User: The target is a DUF6455 domain-containing protein from Paracoccaceae.

Target sequence: MGIAVHGDLYFWVTRGIARRAGVSIDAAMHDGRLPRAAFLRMVERCQACPRAEDCLTYLAYPRGADPSRAGKPCQNALILAELRALAPAVTE

Starting binder: SHPFAALAMLDKLFDVLNAAGKDEKKFNRGLKKLMKEAAKVLSPKEVKELKRFGIKLFKFIIKLAN

Predicted starting complex, target first:
């Protein structure tokens, strides 16, 4: 699919959004909380997100960034909250 | 593949962007150093895409300044 041409770029966009939400994607996949197929669906949601500029602003404004976009829907917000809640006691 | 390697490289990319501001030469120097470090702990494919991600964020910062 043409979307897949830029899918790898959005692997990092998705990782960045997750980092801001307190989730390490790589740790979640390593410990089984996040199957690879589910991660790929998260990436597709980021590729299709109508709020891409808001996300890029948030990602580009590193320390002291205000998550004022909290009132804006993130298509991955629910799965990220769930992954954060499911973090194992031993994370590496 | 260490589960925290990607997180560490991502945080370092944010530091490179913050230090450079709108200075393209400083961004390019910082990005080059980061890519060398990332290559030690990430696959070549991951490093290439991290570079593209950093460039895209920097271009967005410049776009906002104009």
């Amino acid at each position: 699919m043409g979307i897949a041409v830029h899918g790898d770029l959005y692997f990092w966009v998705t990782r960045g959004i997750a980092r801001r939400a307190g989730v390490s994607i790589d740790a979640a996949m390593h410990d089984g909380r996040l199957p690879r197929a589910a991660f790929l669906r998260m990436v597709e949601r980021c590729q299709a997100c109508p709020r891409a500029e808001d996300c890029l602003t948030y990602l580009a404004y590193p320390r002291g960034a205000d998550p004022s976009r909290a009132g804006k829907p993130c298509q991955n917000a629910l799965i990220l909250a769930e992954l954060r809640a499911l973090a194992p006691a031993v994370t590496e | 593949s260490h589960p925290f390697a990607a997180l560490a490289m991502l945080d370092k990319l944010f530091d490179v962007l913050n230090a450079a501001g709108k200075d393209e030469k400083k961004f390019n120097r910082g990005l080059k150093k980061l890519m060398k470090e990332a290559a030690k702990v990430l696959s070549p494919k991951e490093v290439k895409e991290l570079k593209r991600f950093g460039i895209k964020l920097f271009k967005f910062i410049i776009k906002l300044a104009n």

All structures and binding outcomes here come from computation, not experiment. How does a candidate with L7D in the binder fare?

Model: With L7D, predicted affinity is much higher, and this candidate becomes the incumbent, the design to beat. In the binder's first helix, Leu7 rests against target Arg19. Asp7 instead forms a salt bridge with target Arg15 and hydrogen bonds with target Ser24 and the Asp26 backbone. These partners probably suit a carboxylate well enough to offset the nearby negative charge of Asp26. Binder Phe4 and Ala6 also gain contact with that aspartate, while binder Pro3 leaves target His30.

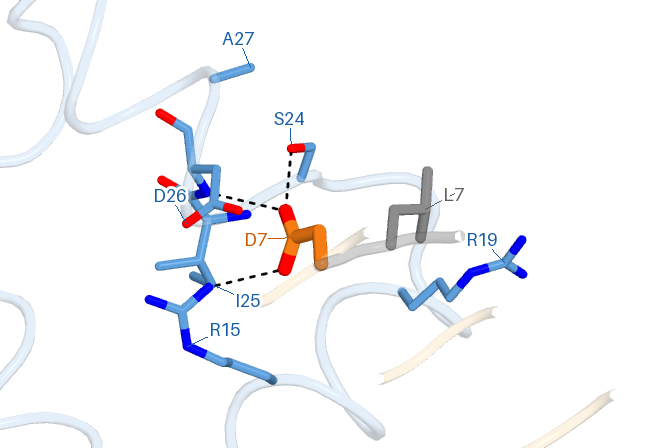
L7D, with the old side chain gray, the new one orange, and target residues including Arg15, Arg19, Ser24 and Asp26 blue. These views use one predicted model apiece and draw its polar contacts as dashes; the description keeps to bonds found in a majority of the models.

User: With Asp7 carried forward, what does F53Y do?

Model: The modelled interface deteriorates, so Phe53 stays in the binder's third helix. Both rings touch target Leu9, Trp12 and Val13, but tyrosine loses target Leu56 and Leu59. Its hydroxyl may be hard to accommodate in such nonpolar surroundings.

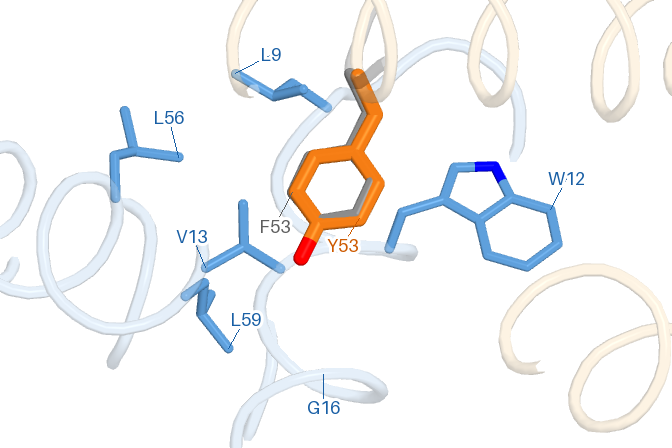
F53Y among target Leu9, Trp12, Val13, Leu56 and Leu59.

User: What about F60W?

Model: Predicted affinity is about the same, and the incumbent stands. Phe60, in the binder's third helix, meets target Glu53, Leu56 and Thr57. Tryptophan keeps Glu53 and Leu56, and binder Phe14 picks up target Gly16. The larger ring seems to offer no net benefit.

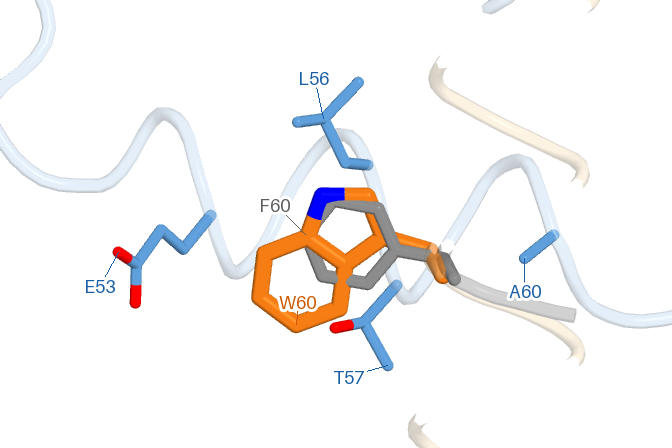
F60W beside target Glu53, Leu56, Thr57 and Ala60.

User: How does L42F compare?

Model: This substitution is expected to reduce affinity and is dropped. Position 42 lies in a binder loop, where leucine and phenylalanine both lean against target Trp12. The contacts do not explain the difference.

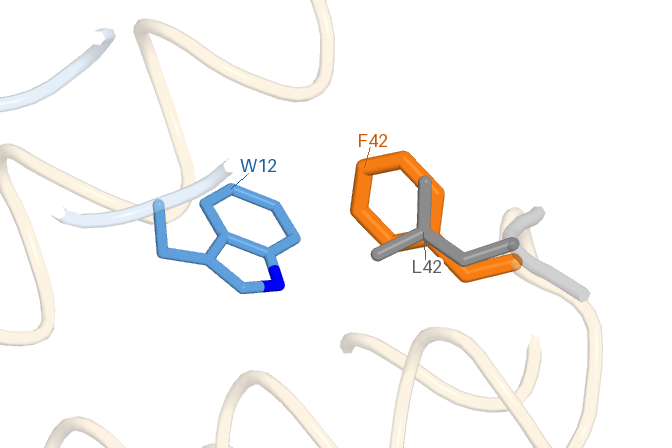
L42F next to target Trp12.

User: And L57M?

Model: The predicted effect is negative, so leucine stays. From the binder's third helix, Leu57 touches target Leu56, Leu59 and Ala60, and methionine gives up Leu56. Binder Phe14 gains a contact, but binder Glu46, Phe53 and Lys56 each lose a partner. The longer side chain may disturb how this helix sits.

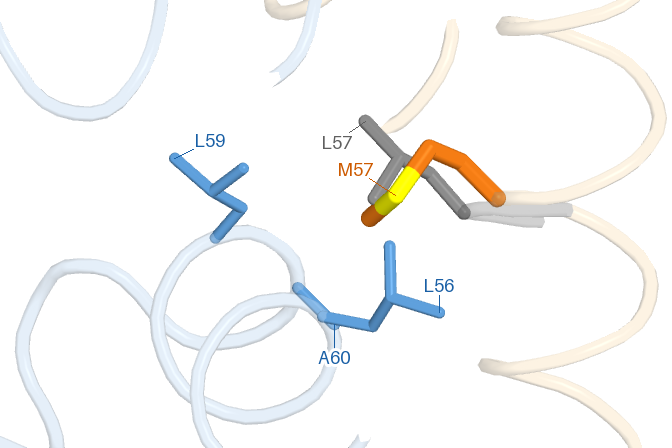
L57M with target Leu56, Leu59 and Ala60.

User: What happens with L10E?

Model: Predicted affinity is lower, and the incumbent remains. Like Leu10 in the binder's first helix, glutamate lies against target Trp12 and Arg15, and it adds a hydrogen bond to the target's Gly16 backbone. Contacts elsewhere are both gained and lost. The cost of partly burying a charge plausibly outweighs the new bond.

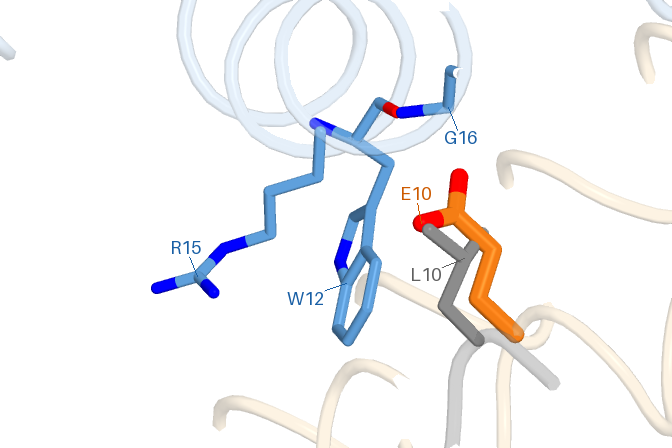
L10E near target Trp12, Arg15 and Gly16.

User: How does the N18E candidate do?

Model: The modelled interface improves, and N18E joins L7D in the incumbent. Asn18, in the binder's first helix, has no consistent partner in the previous incumbent. Glutamate reaches a target loop, touching Pro62 and engaging Arg63 through both a salt bridge and a hydrogen bond to its backbone. Binder Phe14 and Asp15 also gain contact with that arginine, suggesting that the added reach and charge help organize a cluster around it.

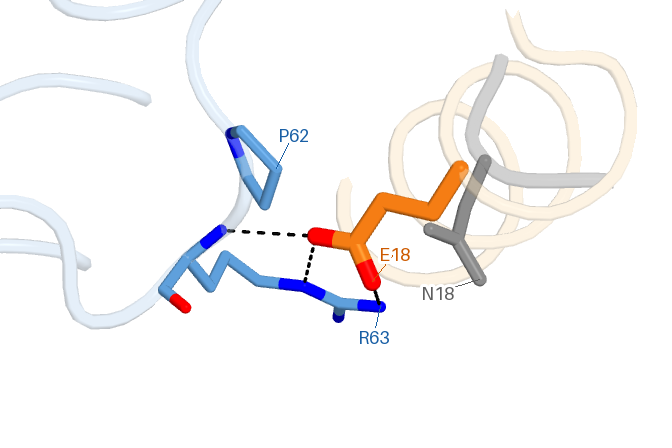
N18E beside target Pro62 and Arg63.

User: On that background, what does L64M do?

Model: Predicted affinity is essentially unchanged, so Leu64 is retained. This residue in the binder's third helix contacts target Thr57 and Tyr61, whereas methionine contacts target Ala60 and Tyr61. It looks like an even trade between similarly sized nonpolar side chains.

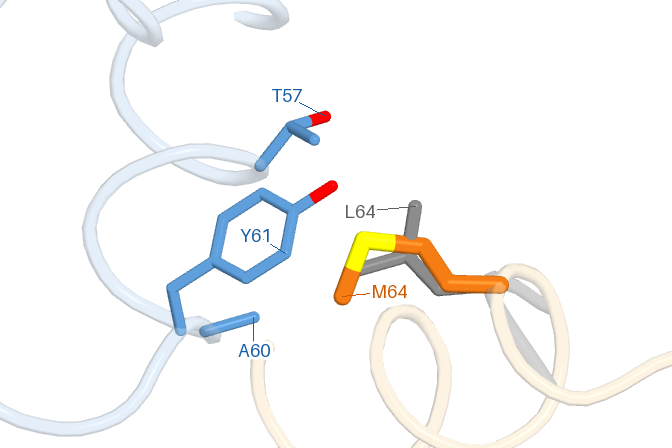
L64M with target Thr57, Ala60 and Tyr61.

User: What about A6V?

Model: A6V has a negative predicted effect and is set aside. Ala6, in the binder's first helix, sits against target Trp12 and Arg15, and its backbone hydrogen bonds to target Asp26. Valine keeps all this and adds target Phe11, so the contacts alone do not explain the result. Valine's lower preference for helices could contribute.

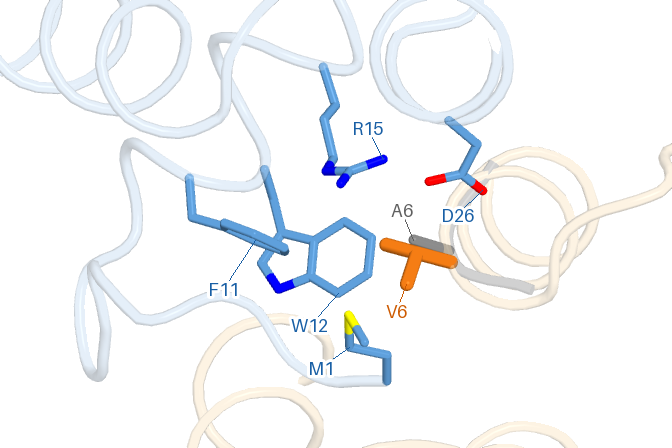
A6V among target Phe11, Trp12, Arg15 and Asp26.

User: How does L57V fare?

Model: The predicted effect is neutral, and the incumbent stands. Binder Leu57 here touches target Leu56 and Leu59, while valine touches target Ala60 instead, with some reshuffling elsewhere. Set beside methionine, this suggests the site accepts a shorter side chain more readily than a longer one.

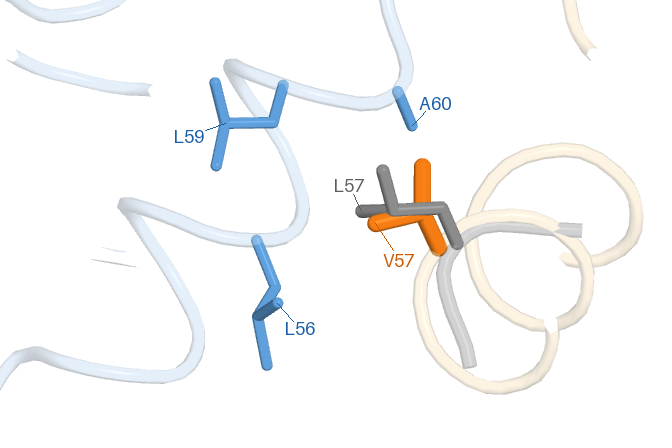
L57V near target Leu56, Leu59 and Ala60.

User: What does E49G do?

Model: The modelled interface holds level, and the substitution is not kept. Glu49, in the binder's third helix, lies along target Gly7 and Asp8 and hydrogen bonds to the target's Leu9 backbone. Glycine only grazes target Asp8 and Trp12. Glutamate may contribute little overall, perhaps because the neighboring aspartate carries the same charge.

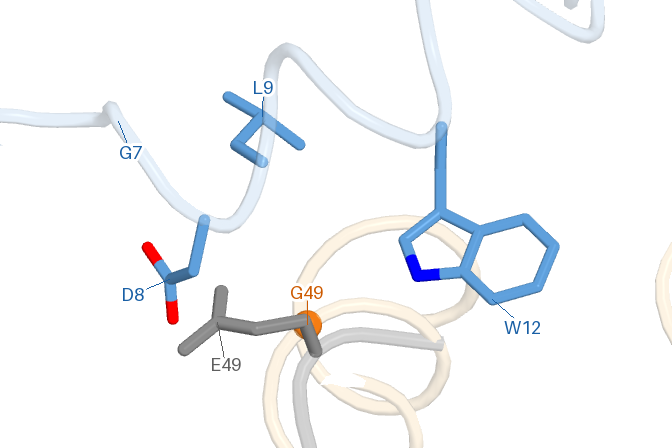
E49G with target Gly7, Asp8, Leu9 and Trp12.

User: And E49M?

Model: No real change in affinity is expected, so the incumbent remains. Methionine preserves glutamate's contacts with target Gly7 and Asp8 but lacks the hydrogen bond to target Leu9. As with glycine, that bond appears dispensable.

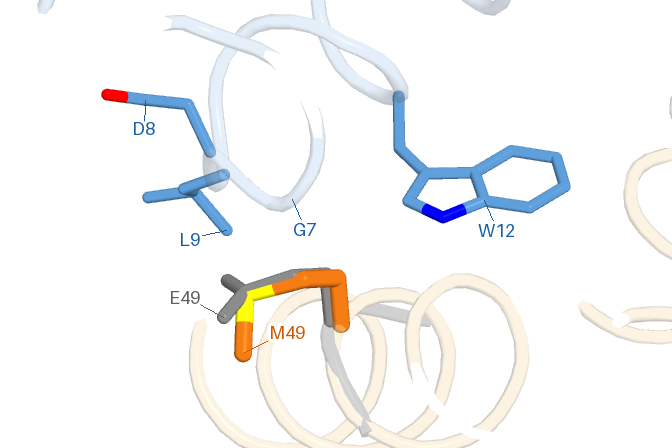
E49M beside target Gly7, Asp8, Leu9 and Trp12.

User: What happens with E18Q?

Model: Predicted affinity is lower, so binder Glu18 stays. Glutamine only brushes target Pro62 and makes neither the salt bridge nor the hydrogen bond with target Arg63, which also parts from binder Phe14. Since glutamine is nearly the same size as glutamate, the comparison points to charge as the important property.

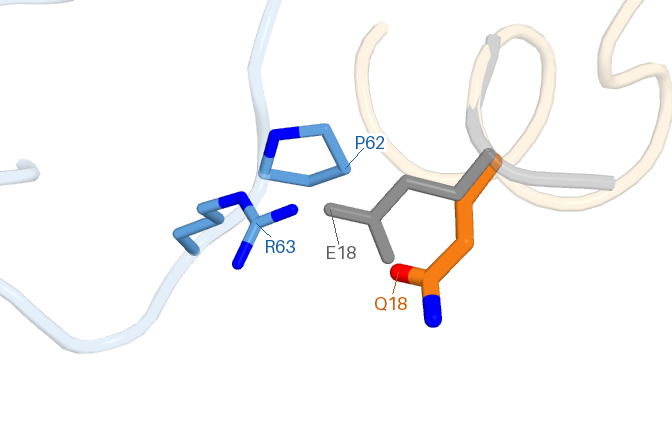
E18Q next to target Pro62 and Arg63.

User: How does L57W compare?

Model: The modelled interface deteriorates sharply, and the candidate is dropped. Tryptophan keeps leucine's contacts with target Leu56 and Leu59, adding target Ala60 and a hydrogen bond to the Leu56 backbone. However, binder Phe14, Asp15 and Glu18 all lose interactions with target Arg63. The bulky ring may shift the partners enough to disrupt that cluster, consistent with valine being tolerated here and methionine disfavored.

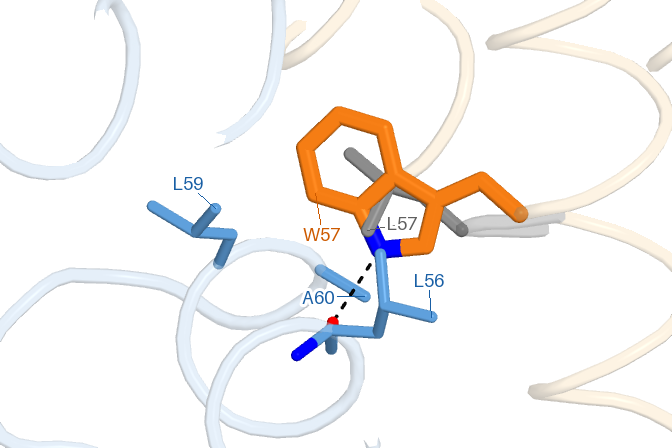
L57W among target Leu56, Leu59 and Ala60.

User: What about D7W?

Model: D7W is expected to reduce affinity greatly, so binder Asp7 is retained. Aspartate pairs with target Arg15 and hydrogen bonds to target Ser24 and the backbone of target Ile25 and Asp26. The tryptophan candidate cannot be placed reliably on the target, so its contacts are unknown. A large, uncharged ring presumably cannot reproduce that compact polar network.

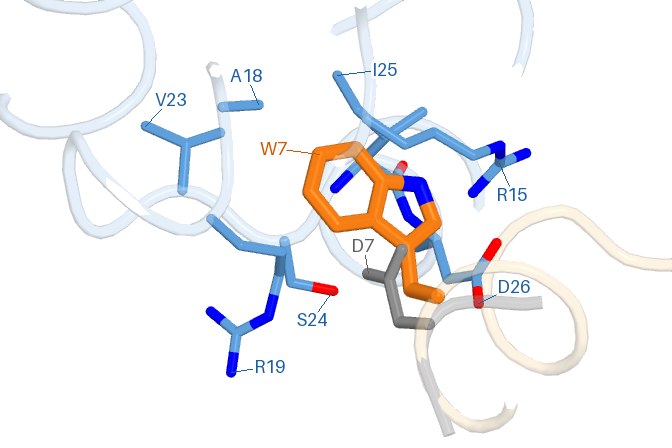
D7W laid onto the incumbent's pose, with target Arg15, Arg19, Ser24, Ile25 and Asp26.

User: What does D11E do?

Model: Predicted affinity stays about level, leaving the incumbent in place. Asp11, in the binder's first helix, forms a salt bridge with target Arg19. The longer glutamate keeps it and also reaches target Arg63. That arginine already has acidic partners, which may be why another adds little.

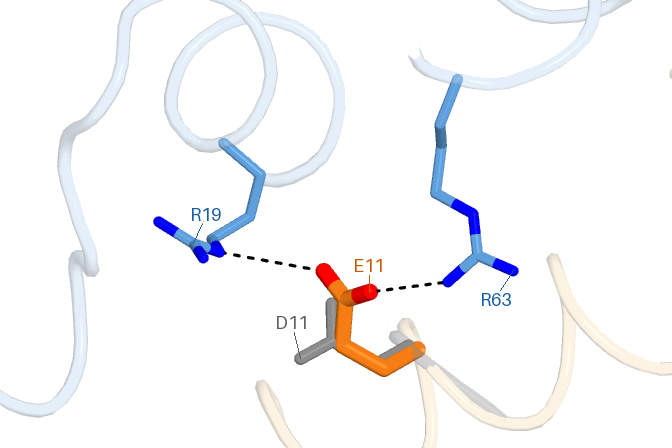
D11E with target Arg19 and Arg63.

User: And D15E?

Model: Here the predicted effect is negative, and Asp15 stays in the binder's first helix. Aspartate forms a salt bridge with target Arg63, but glutamate finds no lasting partner. Binder Phe14 also loses that arginine, and binder Glu18 loses target Pro62 and the bond to the Arg63 backbone. With charge unchanged, side-chain length seems to matter.

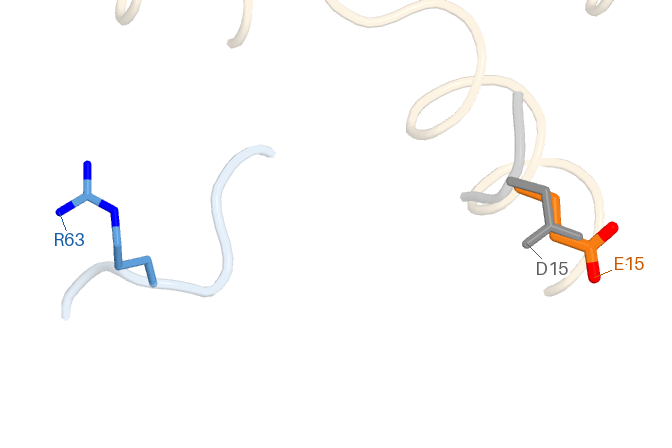
D15E beside target Arg63.

User: How does D15Y fare?

Model: The modelled interface deteriorates, so the incumbent stands. Tyrosine gives up the salt bridge to target Arg63 without settling against anything else, and binder Phe14 and Glu18 suffer the same losses as with D15E. Both results suggest that the cluster favors a short acidic side chain here.

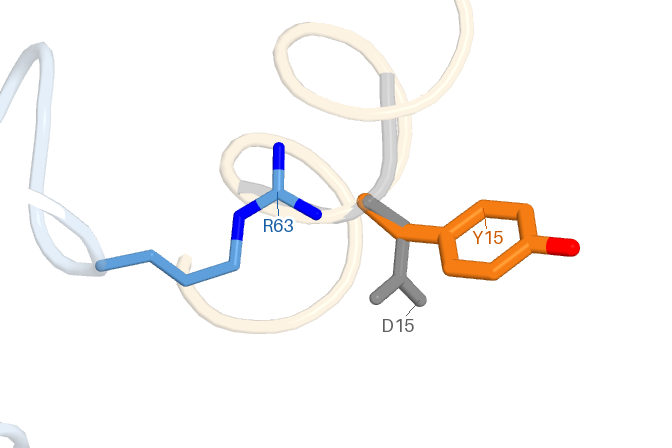
D15Y next to target Arg63.

User: What about E49S together with F60I?

Model: Predicted affinity is higher with the pair, and both substitutions enter the incumbent's third helix. Ser49 keeps glutamate's contact with target Gly7 and exchanges target Asp8 and Leu9 for hydrogen bonds to target Trp12 and the His6 backbone. Ile60 keeps phenylalanine's contact with target Leu56 and trades target Glu53 for Ala60. Binder Leu57 also gains that alanine, while binder Glu46 loses its bond to target Trp12 and binder Asp7 keeps only its hydrogen bond with target Ser24, alongside its other partners.

A small hydroxyl may suit the close polar groups, and isoleucine the nonpolar patch. Neither substitution appears alone, however, so neither can take the credit.

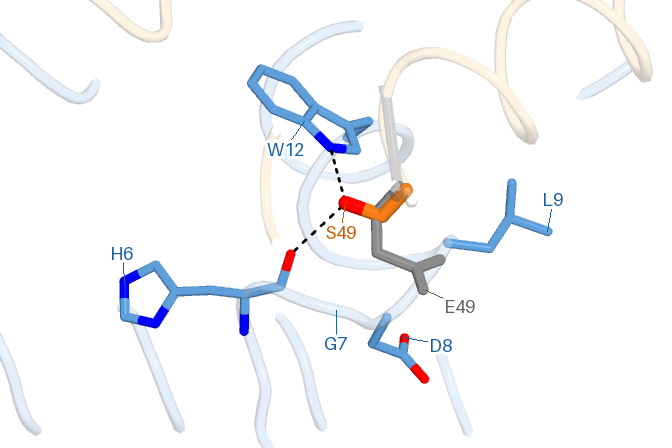
E49S among target His6, Gly7, Asp8, Leu9 and Trp12.

User: Which design comes out best overall?

Model: The candidate carrying L7D, N18E, E49S and F60I. Its predicted affinity is much higher than the starting binder's, and its interface is modelled with confidence.

Final binder: SHPFAADAMLDKLFDVLEAAGKDEKKFNRGLKKLMKEAAKVLSPKEVKSLKRFGIKLFKIIIKLAN

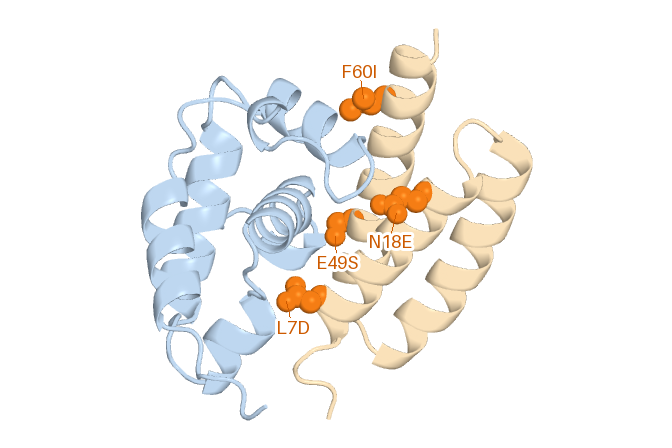
The whole final complex, with the target pale blue, the binder pale orange and the side chains changed by L7D, N18E, E49S and F60I as orange spheres.

User: What does this target want from a binder?

Model: The predictions favor well-placed acidic side chains along the binder's first helix. Binder Asp7 stands out, engaging target Arg15 and the stretch from Ser24 to Asp26. Binder Asp15 and Glu18 converge on target Arg63, while either acid serves at binder position 11, opposite target Arg19.

They also favor a closely fitted nonpolar surface. Binder Ala6, Leu10, Leu42, Leu50 and Phe53 gather around target Trp12, while binder Phe53, Leu57 and Ile60 cover the patch formed by target Leu56, Leu59 and Ala60. Binder Ser49 and Ile60 are supported only as a pair.

In the binder, the predictions argue most strongly against tryptophan at 7 or 57. They also disfavor removing the charge at 18, lengthening the side chain at 15, adding polarity at 10 or 53, and using valine at 6, phenylalanine at 42 or methionine at 57. Extra bulk or an extra contact does not by itself raise predicted affinity, so each substitution is best judged along with what it disturbs elsewhere.